Interviewer: What is the target?

Designer: Peptide methionine sulfoxide reductase MsrB, an enzyme that repairs oxidized methionine. The site is a surface of loops and neighboring strands. All the structures and binding effects here are computed, not measured.

Interviewer: The target sequence is: MPKIVKKEPKFVEQSGKKVTKSDEQWREQLSDEEFRVCREQGTEPPFSGKLLHNKETGVYACTCCNAPLFISDNKYDSGCGWPSFDAPLNNEAIRYLEDLSHGMVRTEIRCASCDSHLGHVFEDGPKTTGERYCVNSVSLIFNKSDE

The starting binder, a 75-residue helical minibinder, is: SLAERIKNSAKFLYLNLGLSIKEAAKQIKEKYEKLGLVSKEDLERYLEEFEREMKEYKRRMEREYRRRRRRRRRQ

The predicted pose of the binder on its target:
């Protein structure tokens, strides 16, 4: 049975850049909560994240490797307890994996560059794409764009 | 109670696993229809209560967030 994201992204060329570090190296770089969420697939408490209600224009990048992942134009208020986007920055930014935990079938999303856990994607998004990328604030750093 | 178990199961899907309120209710409805432990009418009522409670919880969390931002700005 297919367990991957139902909607396939557009074909794009891979950027090819990967960031690989040991767990010890990531622990030196990341706070305990960042490591728990990004490297150990934890989830921040709902409604707790600094970026949940952020409405500024800019780029959301991976906390671990700084790869750009989402832009503010795709962020929307989903009513859920985590930042939500209707699309990734591009077809190269996100890696998708089946998640069968808790007796459910979900699609986990990870940073394609360093494999950081980001959250999950659902198919209950707005009519623009039908998708909701549900992302831990802990997994993102926000680069305010006045350019 | 069974009502509390049903609502708590839906709450877990919404608050912990990231499903929307509507999808959480849908999943729990499908589960309990298969189990046959509750009438269809009661199940729908419990899930409507879940949805109402979570919409109010969301509003409360948004108000709390704005109060925290206002306090920090005044510091």
């Amino acid at each position: 049975m297919p367990k991957i994201v139902k909607k396939e992204p557009k074909f794009v060329e891979q950027s090819g850049k990967k960031v690989t570090k040991s767990d010890e190296q990531w622990r030196e770089q990341l706070s305990d909560e960042e490591f728990r969420v990004c490297r150990e697939q934890g989830t921040e408490p709902p409604f707790s994240g600094k970026l949940l209600h952020n409405k500024e224009t800019g780029v959301y990048a991976c906390t671990c490797c700084n790869a750009p992942l989402f832009i503010s134009d795709n962020k929307y208020d989903s009513g859920c307890g985590w930042p939500s986007f209707d699309a990734p920055l591009n077809n190269e930014a996100i890696r998708y994996l089946e998640d069968l935990s808790h007796g459910m079938v979900r699609t986990e999303i990870r940073c394609a560059s360093c494999d950081s856990h980001l959250g999950h994607v659902f198919e209950d998004g707005p009519k623009t794409t039908g998708e909701r990328y549900c992302v831990n604030s802990v997994s993102l750093i926000f680069n305010k764009s006045d350019e | 109670s069974l009502a509390e178990r049903i609502k708590n199961s839906a709450k877990f899907l919404y608050l912990n696993l990231g499903l929307s309120i509507k999808e959480a209710a849908k999943q729990i409805k499908e589960k309990y229809e298969k189990l046959g432990l509750v009438s269809k009418e009661d199940l729908e009522r419990y899930l409507e209560e879940f949805e109402r409670e979570m919409k109010e919880y969301k509003r409360r969390m948004e108000r709390e967030y704005r109060r925290r931002r206002r306090r920090r700005r005044r510091q």

Binder N16, in helix 1, only grazes target T43 and W82. True or false: N16->E strengthens binding.

Designer: True, predicted binding improves greatly, and this variant becomes the current lead. Glutamate grazes the same residues, so the contacts don't explain the gain.

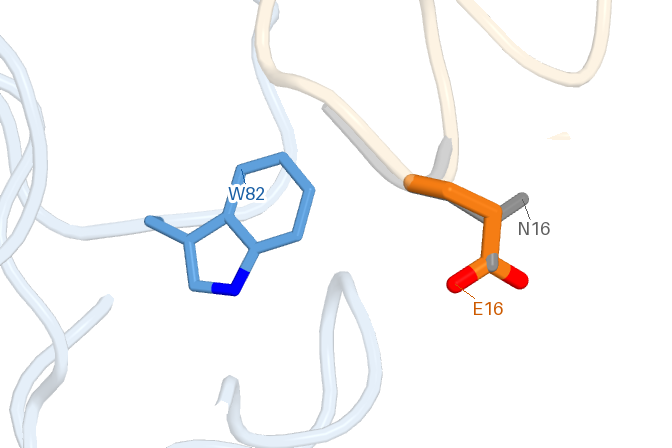
N16->E beside target W82, with the old side chain gray, the new one orange and target residues blue. Here and below, any dashes link polar atoms that lie close in one sampled model; the text goes by what most predictions agree on, which may be fewer bonds.

Interviewer: Binder L17, in helix 1, rests against target H102 and R106, and its backbone hydrogen-bonds to R106. How does L17->D rank against the current lead?

Designer: Far below it in predicted binding, with no reliable placement on the target. Despite the nearby arginine, a short, charged side chain probably cannot replace leucine's nonpolar packing.

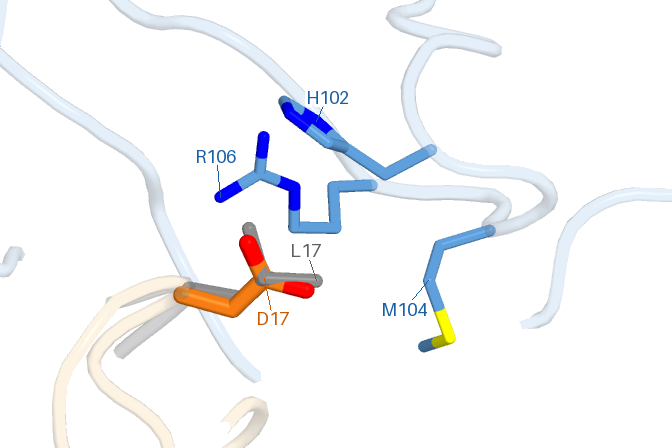
L17->D overlaid on the earlier pose, with target H102, M104 and R106.

Interviewer: And L17->E, replacing that same leucine: good idea or bad?

Designer: Bad, by the prediction: binding drops sharply and the pose is again uncertain. Extra reach doesn't appear to offset the cost of shielding a charge from water.

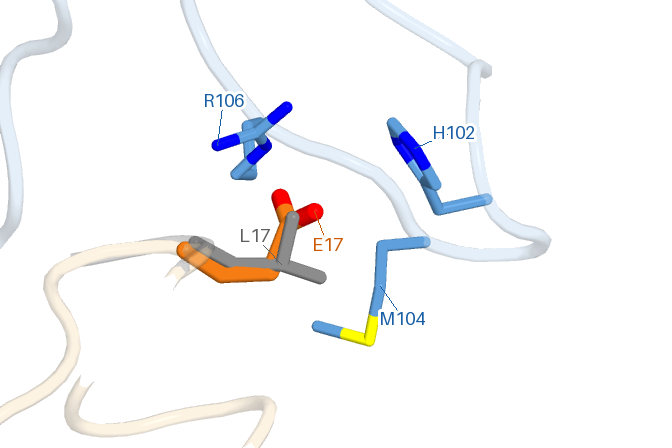
L17->E overlaid on the earlier pose, with target H102, M104 and R106.

Interviewer: Binder K58, in helix 3, lies against target F47 and G79. Is K58->E an upgrade?

Designer: No, it's a predicted sideways move, so lysine stays. Glutamate keeps the same contacts, suggesting that the side chain's carbon stem matters more than its charge.

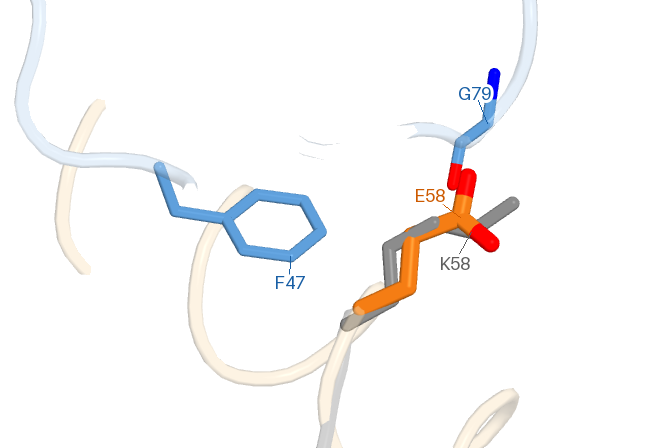
K58->E with target F47 and G79.

Interviewer: In helix 1, binder F12 meets target H102, L15 meets P46, and L17 meets H102 and R106. Are F12->V, L15->S and L17->F together an upgrade or a downgrade?

Designer: A large predicted downgrade, with no dependable pose. Reshaping so much of the nonpolar face probably spoils the fit, but no single substitution can be blamed.

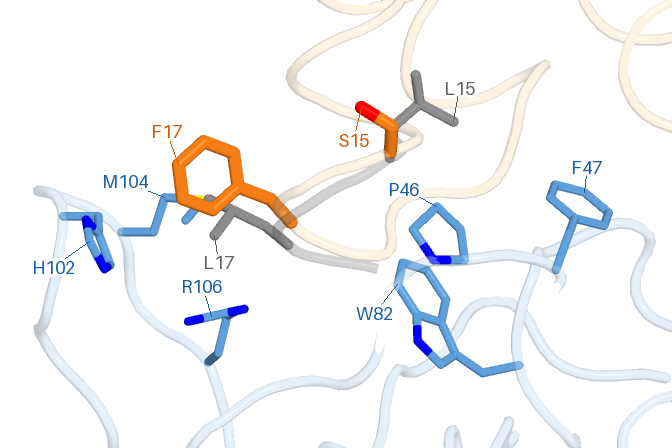
L17->F and L15->S with target residues including P46, H102 and R106.

Interviewer: Binder E23, in helix 2, has no lasting contact with the target. True or false: E23->K strengthens binding.

Designer: False; predicted binding gets weaker. Lysine reaches target D124, but binder E62 now sits near target D77. Repulsion between those acids may outweigh the new contact.

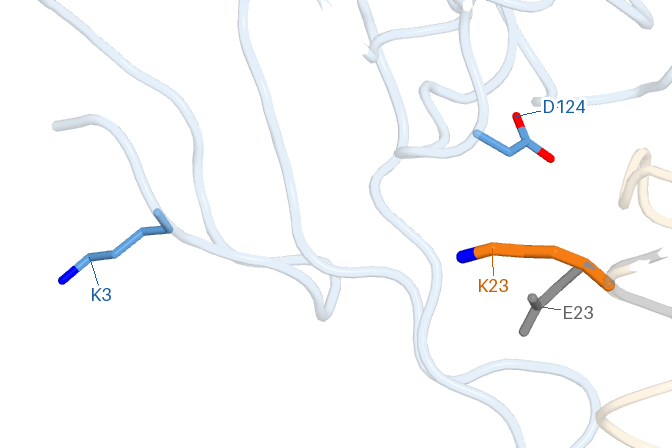
E23->K with target K3 and D124.

Interviewer: Back to the binder leucine against target H102 and R106. Where does L17->T rank?

Designer: Far below the current lead in the prediction, without a trustworthy pose. Threonine is uncharged, so charge isn't the whole story; it may be too short and polar.

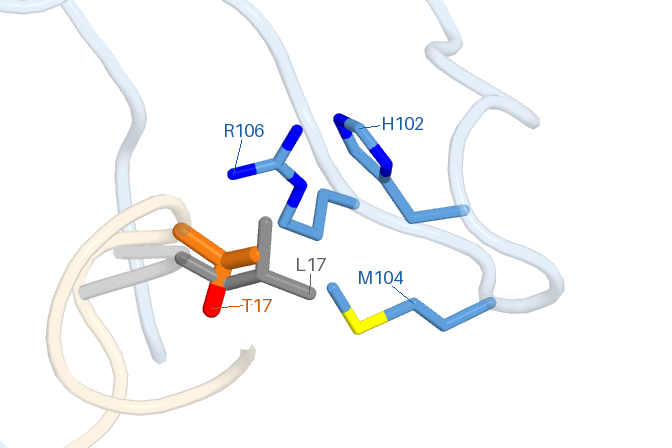
L17->T with target H102, M104 and R106.

Interviewer: Binder F12 leans on target H102. Is F12->Y a good idea?

Designer: No, modelled binding falls steeply. Tyrosine only brushes H102, and binder E62 again approaches target D77. The added hydroxyl may push the ring out of place.

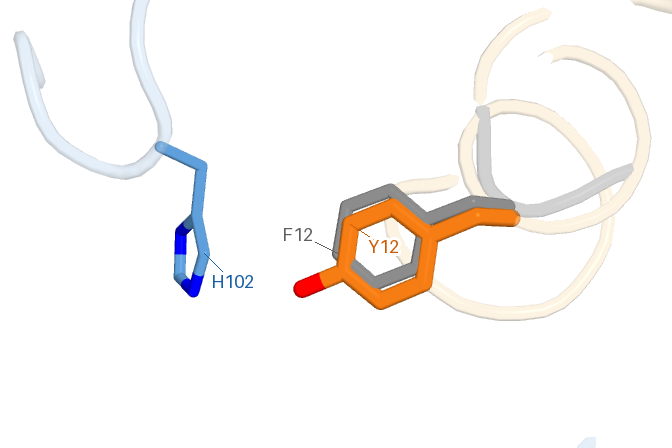
F12->Y with target H102.

Interviewer: Binder Y14, in helix 1, hydrogen-bonds to the backbone of target G79. L17 meets target H102 and R106, and K58 meets F47 and G79. Is Y14->V with L17->R and K58->Y an upgrade?

Designer: No, it's a large predicted downgrade, and the pose is unresolved. Valine cannot make that side-chain hydrogen bond, and arginine could repel target R106, though the effects can't be separated.

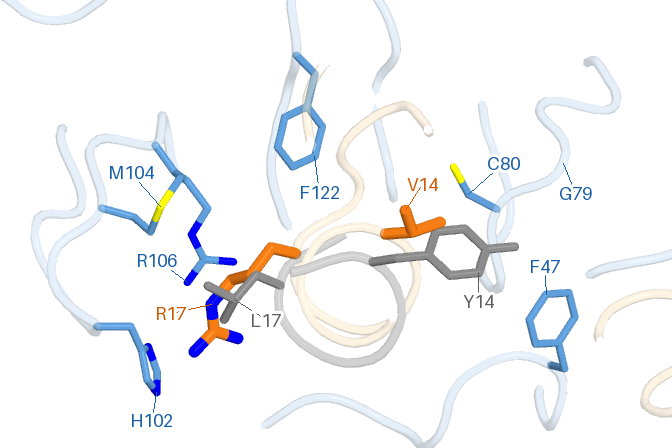
L17->R and Y14->V overlaid on the earlier pose, with target residues including G79, H102 and R106.

Interviewer: Binder Y65, in helix 3, sits against target H53. Is Y65->H an upgrade or a downgrade?

Designer: A large downgrade in computed binding. Histidine still touches H53, so the contacts leave this unexplained. Perhaps the smaller, more polar ring covers the surface less well.

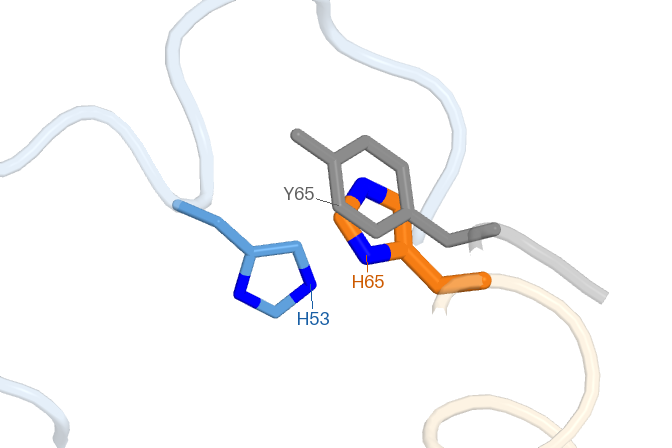
Y65->H with target H53.

Interviewer: Binder E62, also in helix 3, just skims target H53. True or false: E62->H strengthens binding.

Designer: False; binding is predicted to be much weaker, with no clear pose. So light a contact hardly explains that, though an acid may be the better partner for the target's histidine.

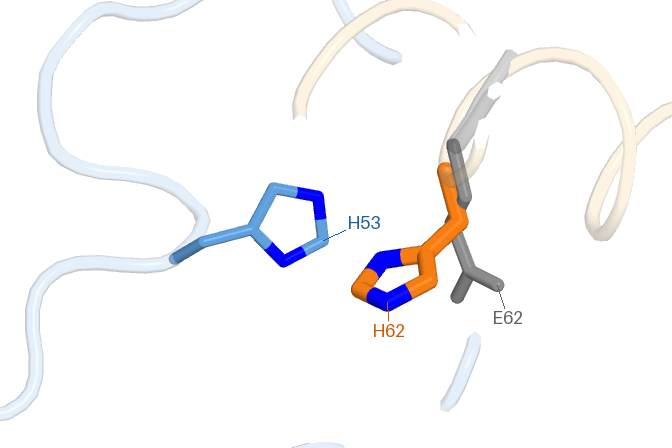
E62->H with target H53.

Interviewer: Binder L17 meets target H102 and R106, Y65 meets H53, and Q27 in helix 2 makes no consistent contact. How does L17->I with Q27->F and Y65->L rank?

Designer: Far below the current lead in predicted binding. Yet isoleucine keeps leucine's contacts and adds target M104, phenylalanine reaches M1, P2 and M104, and the new leucine touches L52 and H53. Touching more residues need not mean fitting better, and the culprit is unclear.

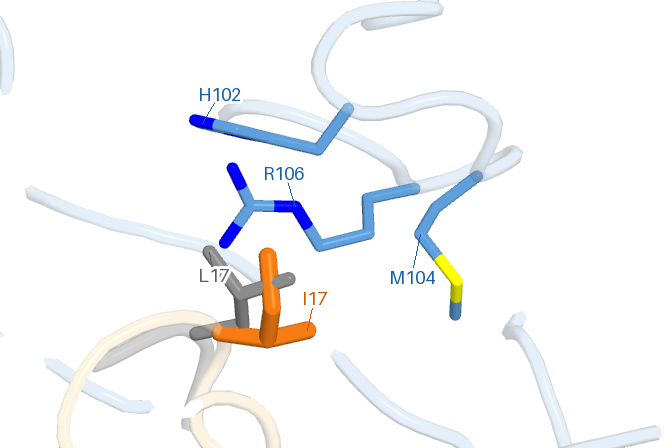
L17->I with target H102, M104 and R106.

Interviewer: In the binder's loop, the G18 backbone hydrogen-bonds to target R132, and S20 bonds to D124. Y65 meets target H53. G18->Q, S20->R and Y65->E together: good idea or bad?

Designer: Bad, with a steep predicted drop and no settled pose. The turn may need glycine's flexibility and serine's small size, but losing the tyrosine could also be responsible.

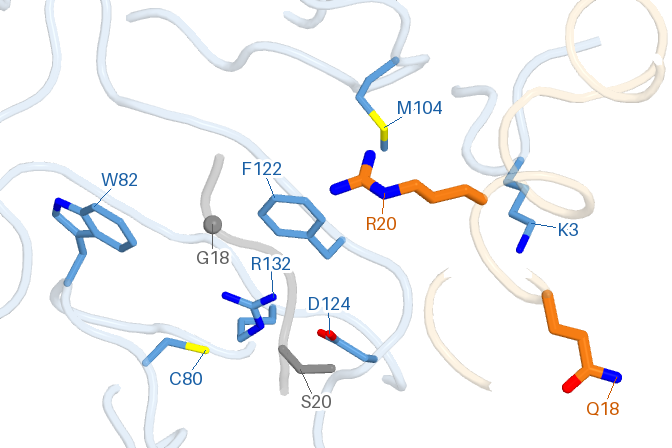
S20->R and G18->Q overlaid on the earlier pose, with target residues including D124 and R132.

Interviewer: Binder L19, in that loop, nestles against target M104 and F122. Is L19->Y an upgrade?

Designer: Yes, it's a predicted upgrade and becomes the current lead, keeping E16. Tyrosine contacts target R106 and F122, while binder Y14 loses its contact with target C80. A flat ring plausibly suits both the arginine's charged plane and the neighboring phenylalanine.

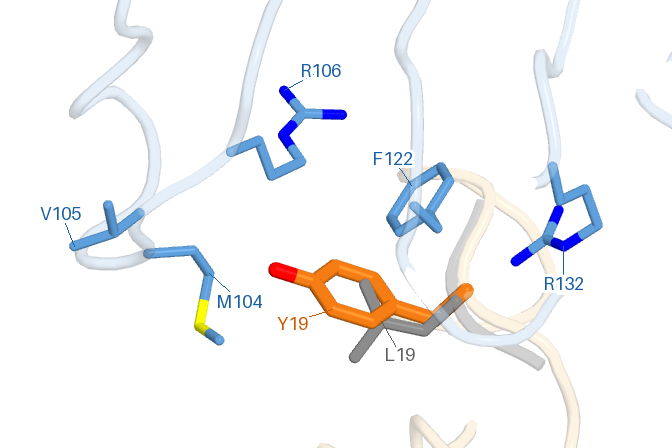
L19->Y with target residues including M104, R106 and F122.

Interviewer: Binder Y14 now touches target F47 and bonds to the G79 backbone. G18 bonds to target R132, and Y65 meets H53. Are Y14->W, G18->W and Y65->L together an upgrade or a downgrade?

Designer: A large predicted downgrade, with no credible placement. The tryptophans may crowd the interface, especially where glycine was, but no substitution is isolated here.

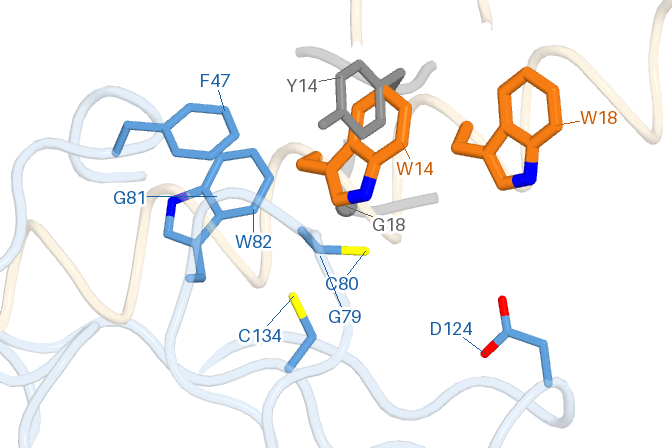
Y14->W and G18->W overlaid on the earlier pose, with target residues including F47, G79 and W82.

Interviewer: Binder L13, in helix 1, touches target M104. True or false: L13->F strengthens binding.

Designer: False; computed binding gets much weaker. Phenylalanine still meets M104, so no lost contact explains it. The rigid ring may be too bulky.

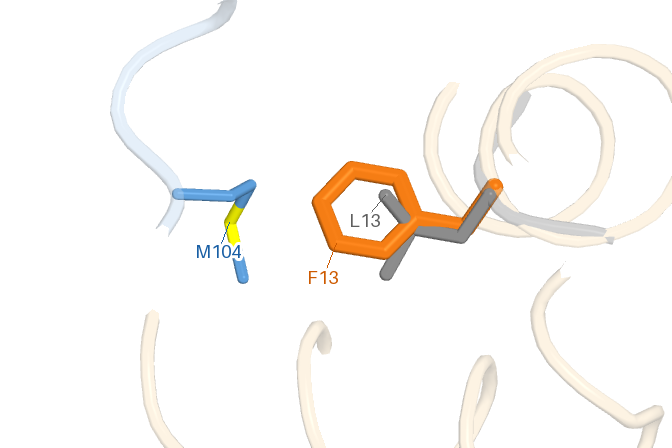
L13->F with target M104.

Interviewer: Binder L17 still rests on target H102 and R106. Where does L17->H rank?

Designer: Far below the current lead in the prediction, and its pose is doubtful. Like the other lone substitutions here, it puts a polar group where nonpolar packing seems to be needed.

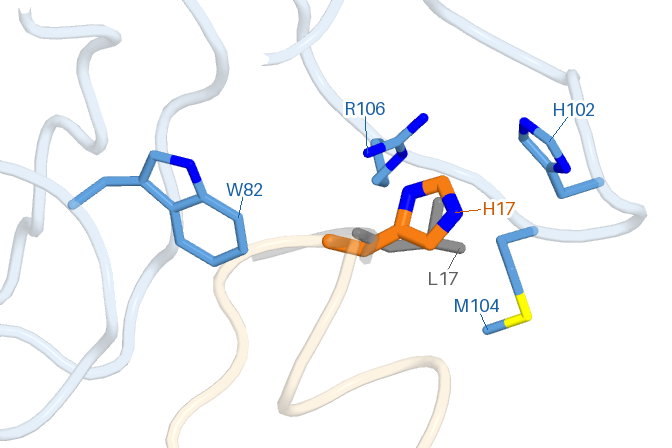
L17->H overlaid on the earlier pose, with target W82, H102, M104 and R106.

Interviewer: Binder E23 now brushes target D124. In helix 3, Y57 lies against target F47, and R69 has no stable partner on the target. E23->S, Y57->E and R69->Y together: good idea or bad?

Designer: Good; predicted affinity rises, and the current lead takes on all three. S23 hydrogen-bonds to target D124, while E57 loses steady contact. Y69 lies along target S48, G49 and K50, bonding to the backbones of S48 and K50. Binder E62 and Y65 now reach target F47, and E62 hydrogen-bonds to H53. Removing an acid near D124 and gripping more of the loop could both help, but neither can take sole credit.

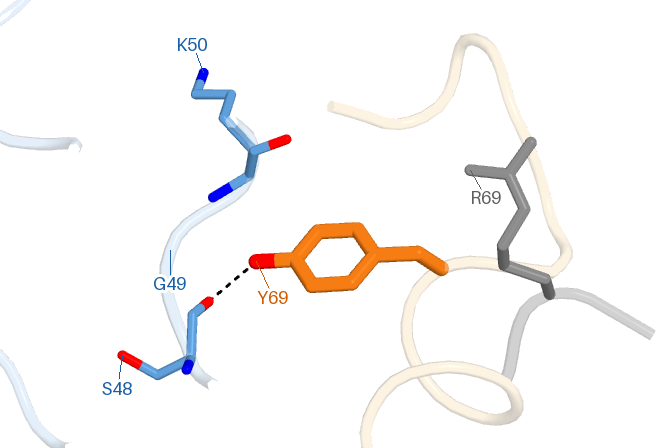
R69->Y with target S48, G49 and K50, the old binder overlaid on the new pose.

Interviewer: Binder L13 touches target M104, and E16 grazes T43 and W82. Y65 now covers target F47, S48, L52 and H53 and bonds to the backbones of G49 and K50. Is L13->I with E16->I and Y65->R an upgrade?

Designer: No, it's a large predicted downgrade, with an uncertain pose. It gives up both the helpful glutamate and a well-connected tyrosine, and any of the substitutions could contribute.

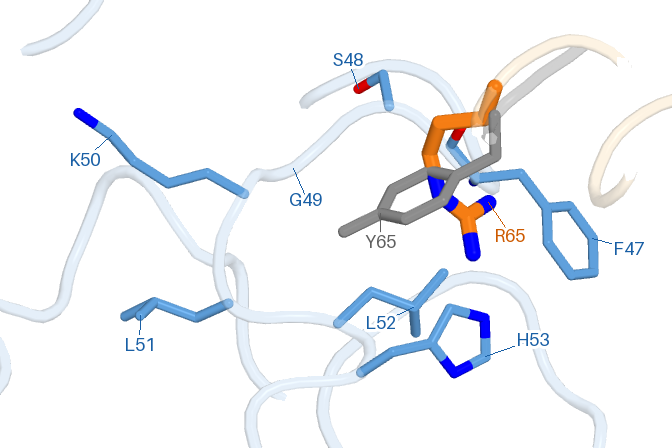
Y65->R overlaid on the earlier pose, with target F47 through H53.

Interviewer: Which design comes out best?

Designer: The one with N16->E, L19->Y, E23->S, Y57->E and R69->Y. It is predicted to bind far better than the start, with a confidently modelled interface.

Its sequence is: SLAERIKNSAKFLYLELGYSIKSAAKQIKEKYEKLGLVSKEDLERYLEEFEREMKEEKRRMEREYRRRYRRRRRQ

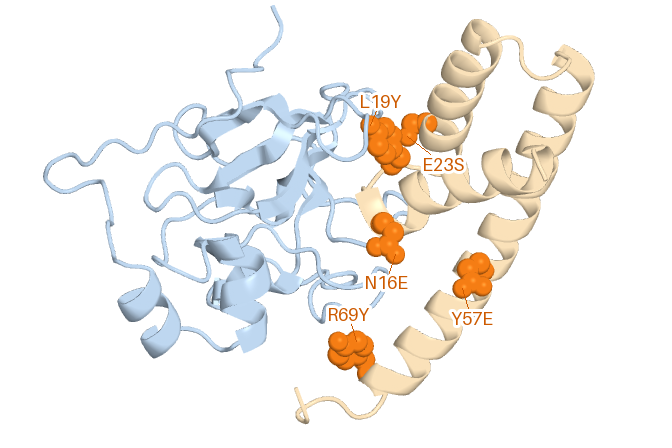
The final complex, with the target pale blue, the binder pale orange and side chains that differ from the start as orange spheres.

Interviewer: So what does this target want from a binder?

Designer: Around target H102, M104, R106 and F122, the predictions favor closely fitted packing: binder F12, L13 and L17, with tyrosine at 19. They also favor glutamate at 16, for reasons the contacts don't reveal.

Hydrogen bonds run from binder Y14 to target G79, from the G18 backbone to R132, and from the small serines at 20 and 23 to D124. Along the target loop from F47 to H53, the favored design uses binder M61, E62, Y65 and Y69, with the tyrosines supplying both broad rings and bonds to the backbone. Position 58 accepts either lysine or glutamate.

The predictions argue against polar or charged residues at binder position 17, larger side chains at 12 and 13, lysine at 23, and histidine at 62 or 65. Replacing Y14, G18 or S20 also looks risky, though that evidence comes only from combined substitutions.